Client: The target is large ribosomal subunit protein eL30 from Hadesarchaea archaeon: MDMEKELARAMQTGKVVLGTDRSLKAVKRGEAKLVILASNCPEDVADDFKHYSKISELKVIHLDKNSRELGIICGVPFTVNVLAVIDPGDSAILSAVGSG

The starting antibody Fv, numbered sequentially along each chain, is: VH: DVQLQESGPSLVKPSQTLSLTCSVTGDSSSAERMSWIRKFPGNRLEYMGFVYYEEYAAYNPSLKSRISITRDTSKNQYYLDLNSVTTEDTATYYCANVMKGYWGQGTLVTVSA VL: DIVLTQSPATLSVTPGNSVSLSCRASQSVSTLLHWYQQKSHESPRLLIKYTTESASGIPSRFSGSGSGTDFTLSINSVETEDFGMYFCQQAYGALNTFGGGTKLEIK

Consultant: None of these designs has been made or tested, so every structure and binding effect is a prediction.

Client: What does heavy-chain E32Q + light-chain Y50K do?

Consultant: The predicted effect is strongly negative. Heavy-chain Glu32 only grazes target Gln12 and Gly14, while light-chain Tyr50 rests against target Lys5. The variant cannot be placed reliably. A lysine facing Lys5 could be repelled, but neither swap is seen alone.

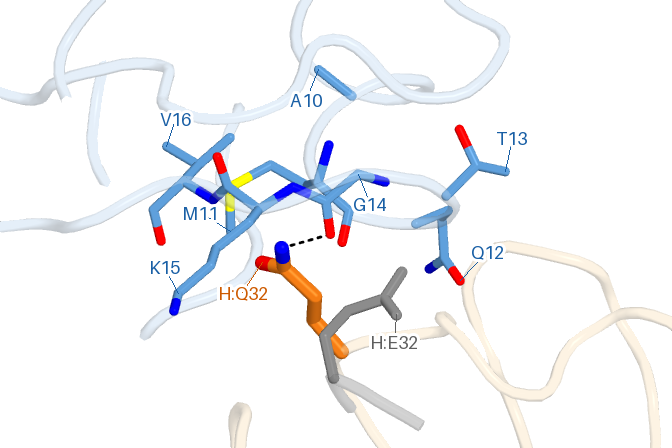
Heavy-chain E32Q near target Gln12 and Gly14, with the old side chain gray, the new one orange and the target blue. Each close-up shows one of several predicted models, with close polar atoms joined by dashes; the text counts only contacts that most of the models share.

Client: And heavy-chain F50H + light-chain Y92S?

Consultant: This pair has a negative predicted effect. Heavy-chain Phe50 skims target Gly75 and Val76, and light-chain Tyr92 lies against target Ile72. Both become smaller and more polar, but with no dependable pose the cause stays open.

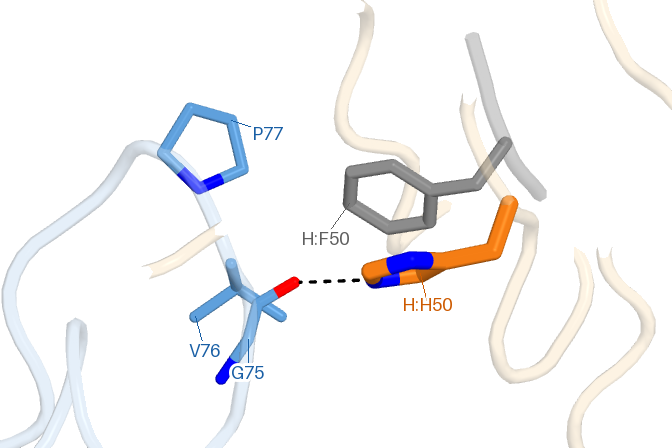
Heavy-chain F50H beside target Gly75, Val76 and Pro77.

Client: What about heavy-chain S29G + light-chain Y92N?

Consultant: Negative too, by prediction. Heavy-chain Ser29 has no lasting target contact, and the variant's pose is uncertain. Asparagine may be a poor partner for nonpolar target Ile72, though glycine could also loosen heavy-chain CDR1. The starting design remains the parent.

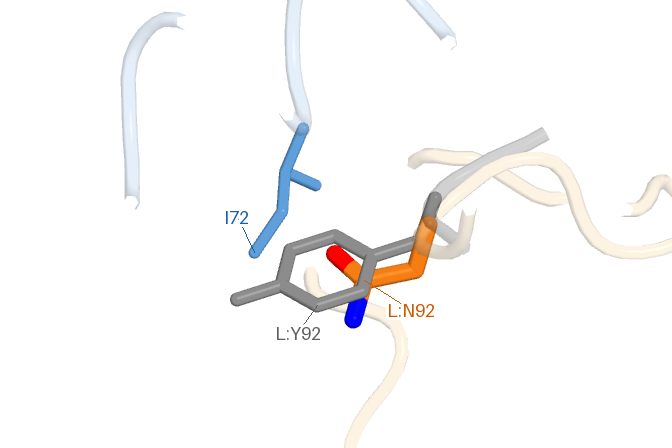
Light-chain Y92N near target Ile72, with the variant overlaid on the parent's pose.

Client: How does heavy-chain Y56M + V98G fare?

Consultant: The predicted effect is positive, making this the new parent. In heavy-chain CDR2, Tyr56 meets target Leu18, Val76 and Phe78. Met56 keeps Leu18 and Phe78, and nearby heavy-chain Tyr53 gains target Val17. Flexible methionine may fit this hydrophobic patch more easily. Heavy-chain position 98 makes no consistent contact either way, but could contribute through the shape of CDR3.

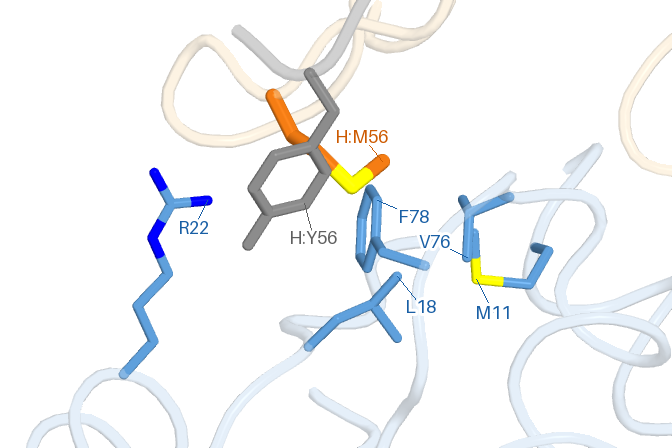
Heavy-chain Y56M among target Leu18, Val76 and Phe78.

Client: On that parent, what does light-chain Y50H + E53R give?

Consultant: A large negative predicted effect. In light-chain CDR2, Tyr50 leans on Lys5 and Arg9 of a target helix, and Glu53 forms salt bridges with both. No trustworthy pose emerges after the swaps. Arginine would turn that attraction into repulsion, a plausible cause, although histidine may share the blame.

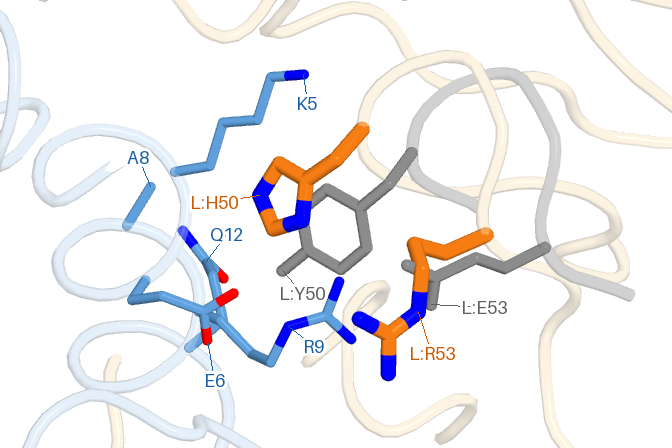
Light-chain Y50H + E53R facing target Lys5 and Arg9.

Client: And heavy-chain M99Y + light-chain A94N?

Consultant: The predicted effect is neutral, so the parent stays. Heavy-chain Met99 touches target Gln12, while Tyr99 also reaches Thr13 and hydrogen-bonds to Arg9. Light-chain Asn94 keeps alanine's contacts with target Val76 and Pro77 and adds Gly75. The extra contacts bring no gain, perhaps because burying polar groups has a cost.

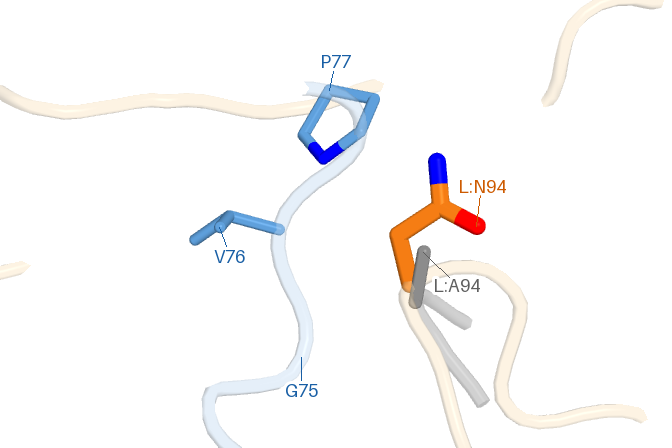
Light-chain A94N against target Gly75, Val76 and Pro77.

Client: What happens with light-chain K49R + Y50E?

Consultant: The prediction hardly moves, and neither swap is kept. Light-chain Arg49, in the framework, gains a salt bridge to target Asp90 but, like lysine, sits near the similarly charged Arg9. Light-chain Glu50 keeps tyrosine's contacts with target Lys5 and Arg9 and adds a salt bridge to Arg9. An acid seems tolerable on this basic surface.

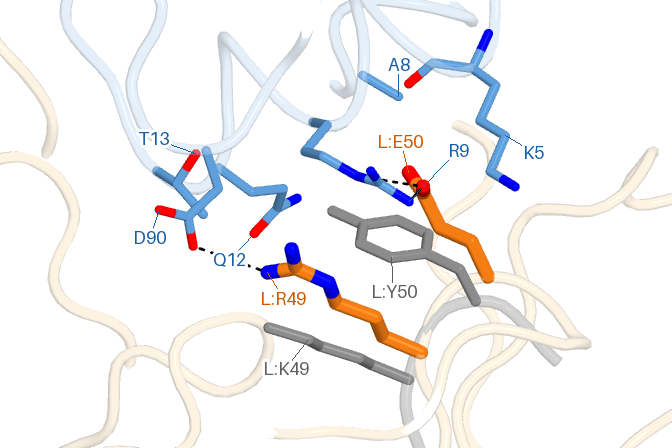
Light-chain K49R + Y50E near target Lys5, Arg9 and Asp90.

Client: How about heavy-chain Y52N + light-chain Y92M?

Consultant: Here the predicted effect is negative. Heavy-chain Tyr52 nestles against target Met11 and Val16 and hydrogen-bonds to their backbone and that of Gly14. Asn52 holds none of this. Light-chain Met92 still meets target Ile72, and neighboring Gly93 gains a backbone hydrogen bond to it, so heavy-chain position 52 is the likelier cause.

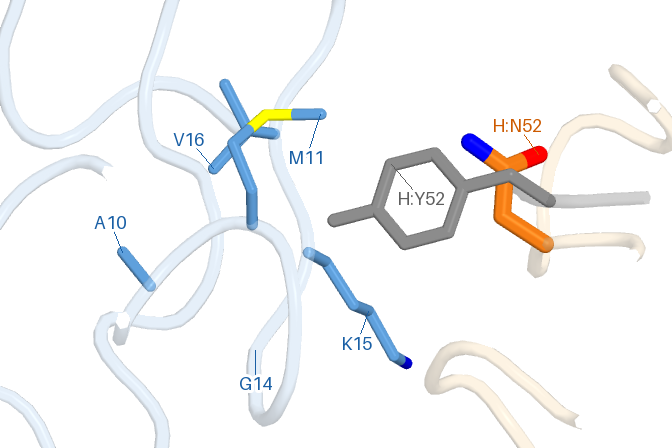
Heavy-chain Y52N near target Met11, Gly14 and Val16.

Client: And heavy-chain Y53W + light-chain S30R?

Consultant: Their predicted effect is positive, and both enter the parent. Heavy-chain Trp53 keeps tyrosine's contacts with target Lys15, Val17 and Ile86 and adds a hydrogen bond to the Val16 backbone. A broad ring with an NH donor suits such an exposed strand. Light-chain Ser30 only brushes target Glu4, whereas Arg30 forms a salt bridge with it, despite nearby target Lys65. Either swap could account for the gain.

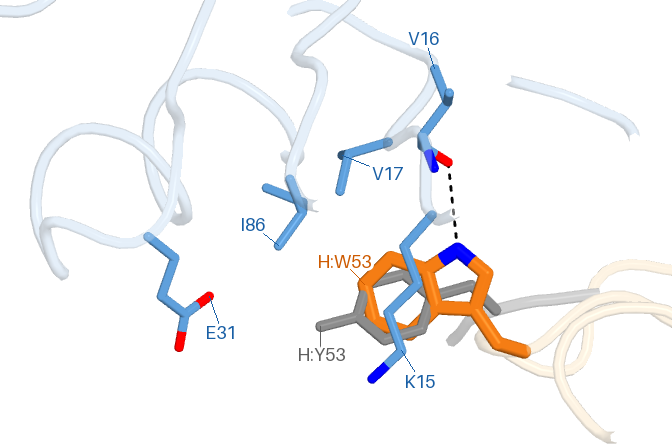
Heavy-chain Y53W along target Lys15, Val16, Val17 and Ile86.

Client: What does heavy-chain E54D + light-chain T31S do?

Consultant: It has a positive predicted effect and becomes the parent. Heavy-chain Glu54 lies against target Val17, while the shorter Asp54 forms a salt bridge with target Arg22, a more natural partner for a carboxylate. Heavy-chain Glu32 also settles against target Gly14. Light-chain position 31 only skims target Asp2 and Lys5 before and after, so the aspartate is the more visible explanation.

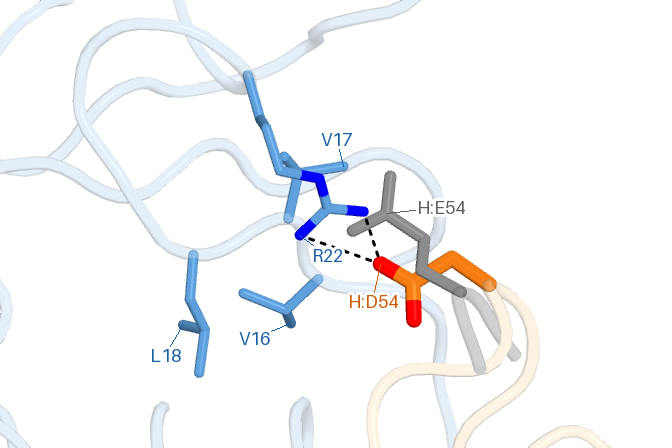
Heavy-chain E54D near target Val17 and Arg22.

Client: And light-chain E53D + G93N?

Consultant: The predicted effect is sharply negative. Light-chain Asp53 keeps glutamate's salt bridges to target Lys5 and Arg9. Light-chain Gly93 grazes target Ile72 and Gly75, and Asn93 only Ile72. Elsewhere, light-chain Leu32 loses target Lys5 and heavy-chain Glu32 loses target Gly14. These modest changes do not explain so large a drop. The shorter acid may pull the binder out of position, or light-chain CDR3 may need glycine's flexibility.

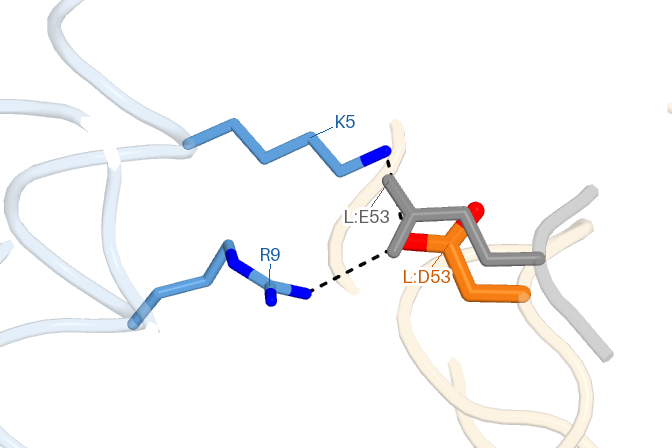
Light-chain E53D facing target Lys5 and Arg9.

Client: What comes of heavy-chain Y52L + light-chain Y92G?

Consultant: Essentially no predicted change, so the parent stands. Heavy-chain Leu52 gives up tyrosine's hydrogen bonds but contacts target Met11 and Leu18, while heavy-chain Arg33 picks up a hydrogen bond to the Met11 backbone. Light-chain Gly92 scarcely reaches target Ile72. Neither tyrosine is indispensable, then. Nonpolar bulk may be what matters at heavy-chain 52, and lost Ile72 contact alone cannot explain the earlier rounds with light-chain Ser92 and Asn92.

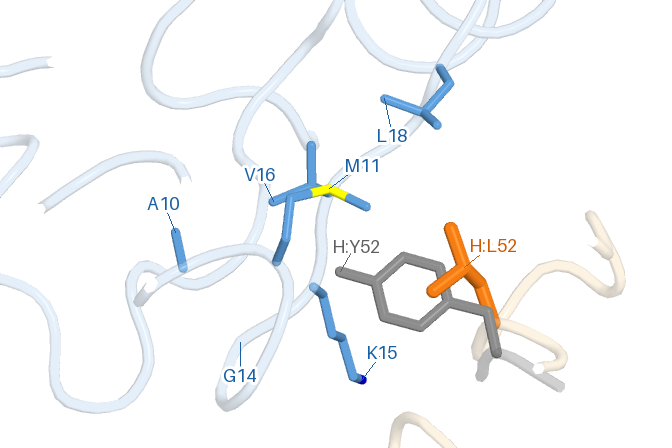
Heavy-chain Y52L near target Met11, Val16 and Leu18.

Client: And heavy-chain F50W + D54M?

Consultant: The predicted effect is about nil, and the parent is unchanged. Heavy-chain Trp50 presses against target Val76, which phenylalanine only skims. Heavy-chain Met54 loses the salt bridge and just brushes target Arg22. Better hydrophobic contact may be offsetting the lost charge pair.

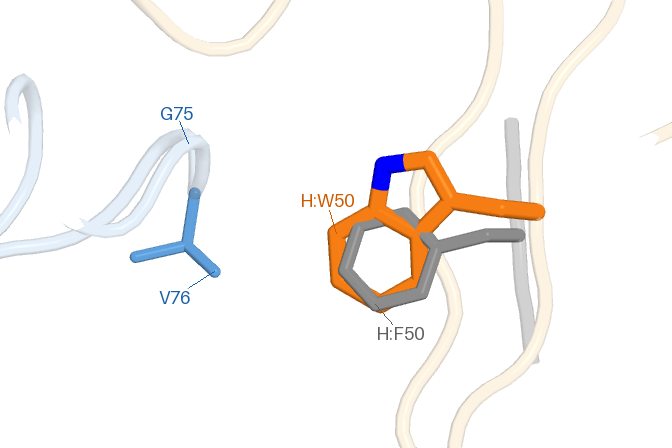
Heavy-chain F50W beside target Gly75 and Val76.

Client: What about heavy-chain D54E + light-chain A94S?

Consultant: That round's predicted effect is negative. Heavy-chain Glu54 has aspartate's charge but misses the salt bridge, only grazing target Val17 and Arg22. This agrees with the earlier gain from E54D and suggests that the acid's length matters. Light-chain Ser94 also loses alanine's contact with target Val76, keeping Pro77, so both may contribute.

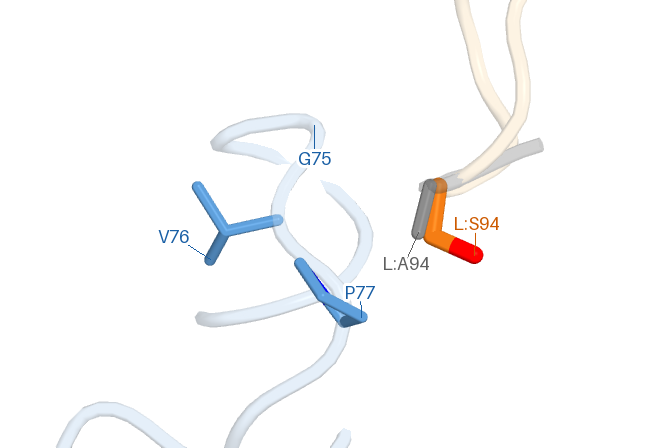
Light-chain A94S beside target Val76 and Pro77.

Client: And heavy-chain A58V + light-chain R30S?

Consultant: Positive is the predicted effect, and both swaps are kept. Heavy-chain Ala58 hardly reaches target Val76 and Pro77, whereas branched Val58 sits against both, plausibly filling a gap by this nonpolar loop. Heavy-chain Met56 also regains target Leu18, lost with Y53W + S30R. Light-chain Ser30 gives up the salt bridge to target Glu4, along with the like-charge approach to Lys65, so the arginine appears dispensable.

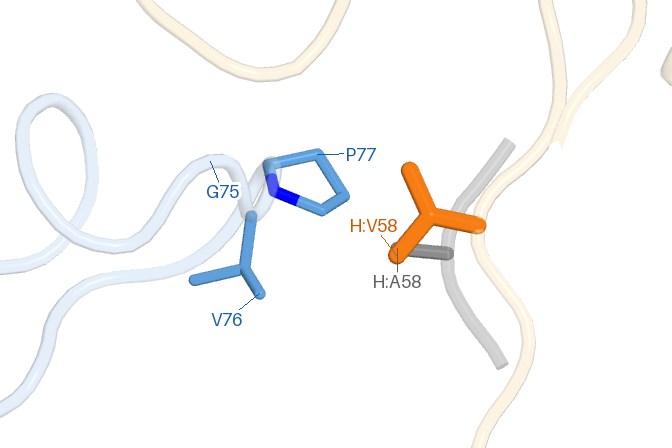
Heavy-chain A58V against target Val76 and Pro77.

Client: Which design is best overall?

Consultant: That one. It carries heavy-chain Y53W + E54D + Y56M + A58V + V98G and light-chain T31S. Its interface is modelled with confidence, and its predicted effect relative to the start is strongly positive. Its sequence is: VH: DVQLQESGPSLVKPSQTLSLTCSVTGDSSSAERMSWIRKFPGNRLEYMGFVYWDEMAVYNPSLKSRISITRDTSKNQYYLDLNSVTTEDTATYYCANGMKGYWGQGTLVTVSA VL: DIVLTQSPATLSVTPGNSVSLSCRASQSVSSLLHWYQQKSHESPRLLIKYTTESASGIPSRFSGSGSGTDFTLSINSVETEDFGMYFCQQAYGALNTFGGGTKLEIK

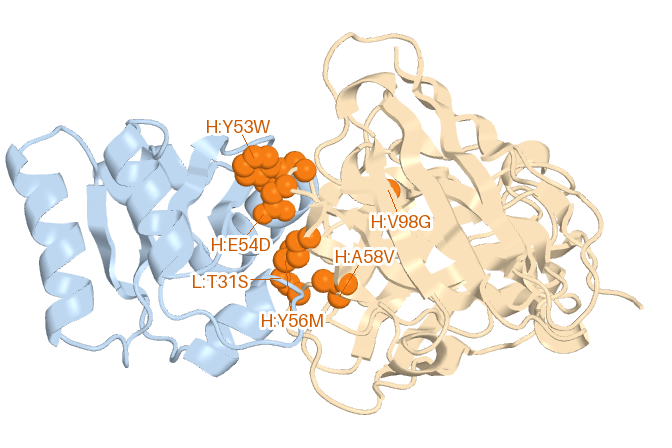
The final complex, with the target pale blue, the binder pale orange and side chains that differ from the start as orange spheres.

Client: So what does this target want from a binder?

Consultant: The predictions favor a heavy-chain CDR2 fitted closely to the target's strand and neighboring loop. That means tyrosine or leucine at 52 against Met11, tryptophan at 53 along Lys15 to Val17, and aspartate at 54 for Arg22. Methionine at 56 and valine at 58 cover the hydrophobic patch of Leu18, Val76, Pro77 and Phe78. Heavy-chain Met99 and Lys100 meet target Gln12 and Thr13.

On the light chain, they favor Glu53, with tyrosine or an acid at 50, facing target Lys5 and Arg9. Tyr92, Gly93 and Ala94 lie along target Ile72, Val76 and Pro77.

They disfavor positive charge opposite Lys5 and Arg9, asparagine at heavy-chain 52, and serine or asparagine at light-chain 92. Even keeping the charge is no guarantee, as the rounds with heavy-chain Glu54 and light-chain Asp53 suggest. Because the swaps come in pairs, each single-position preference remains an inference.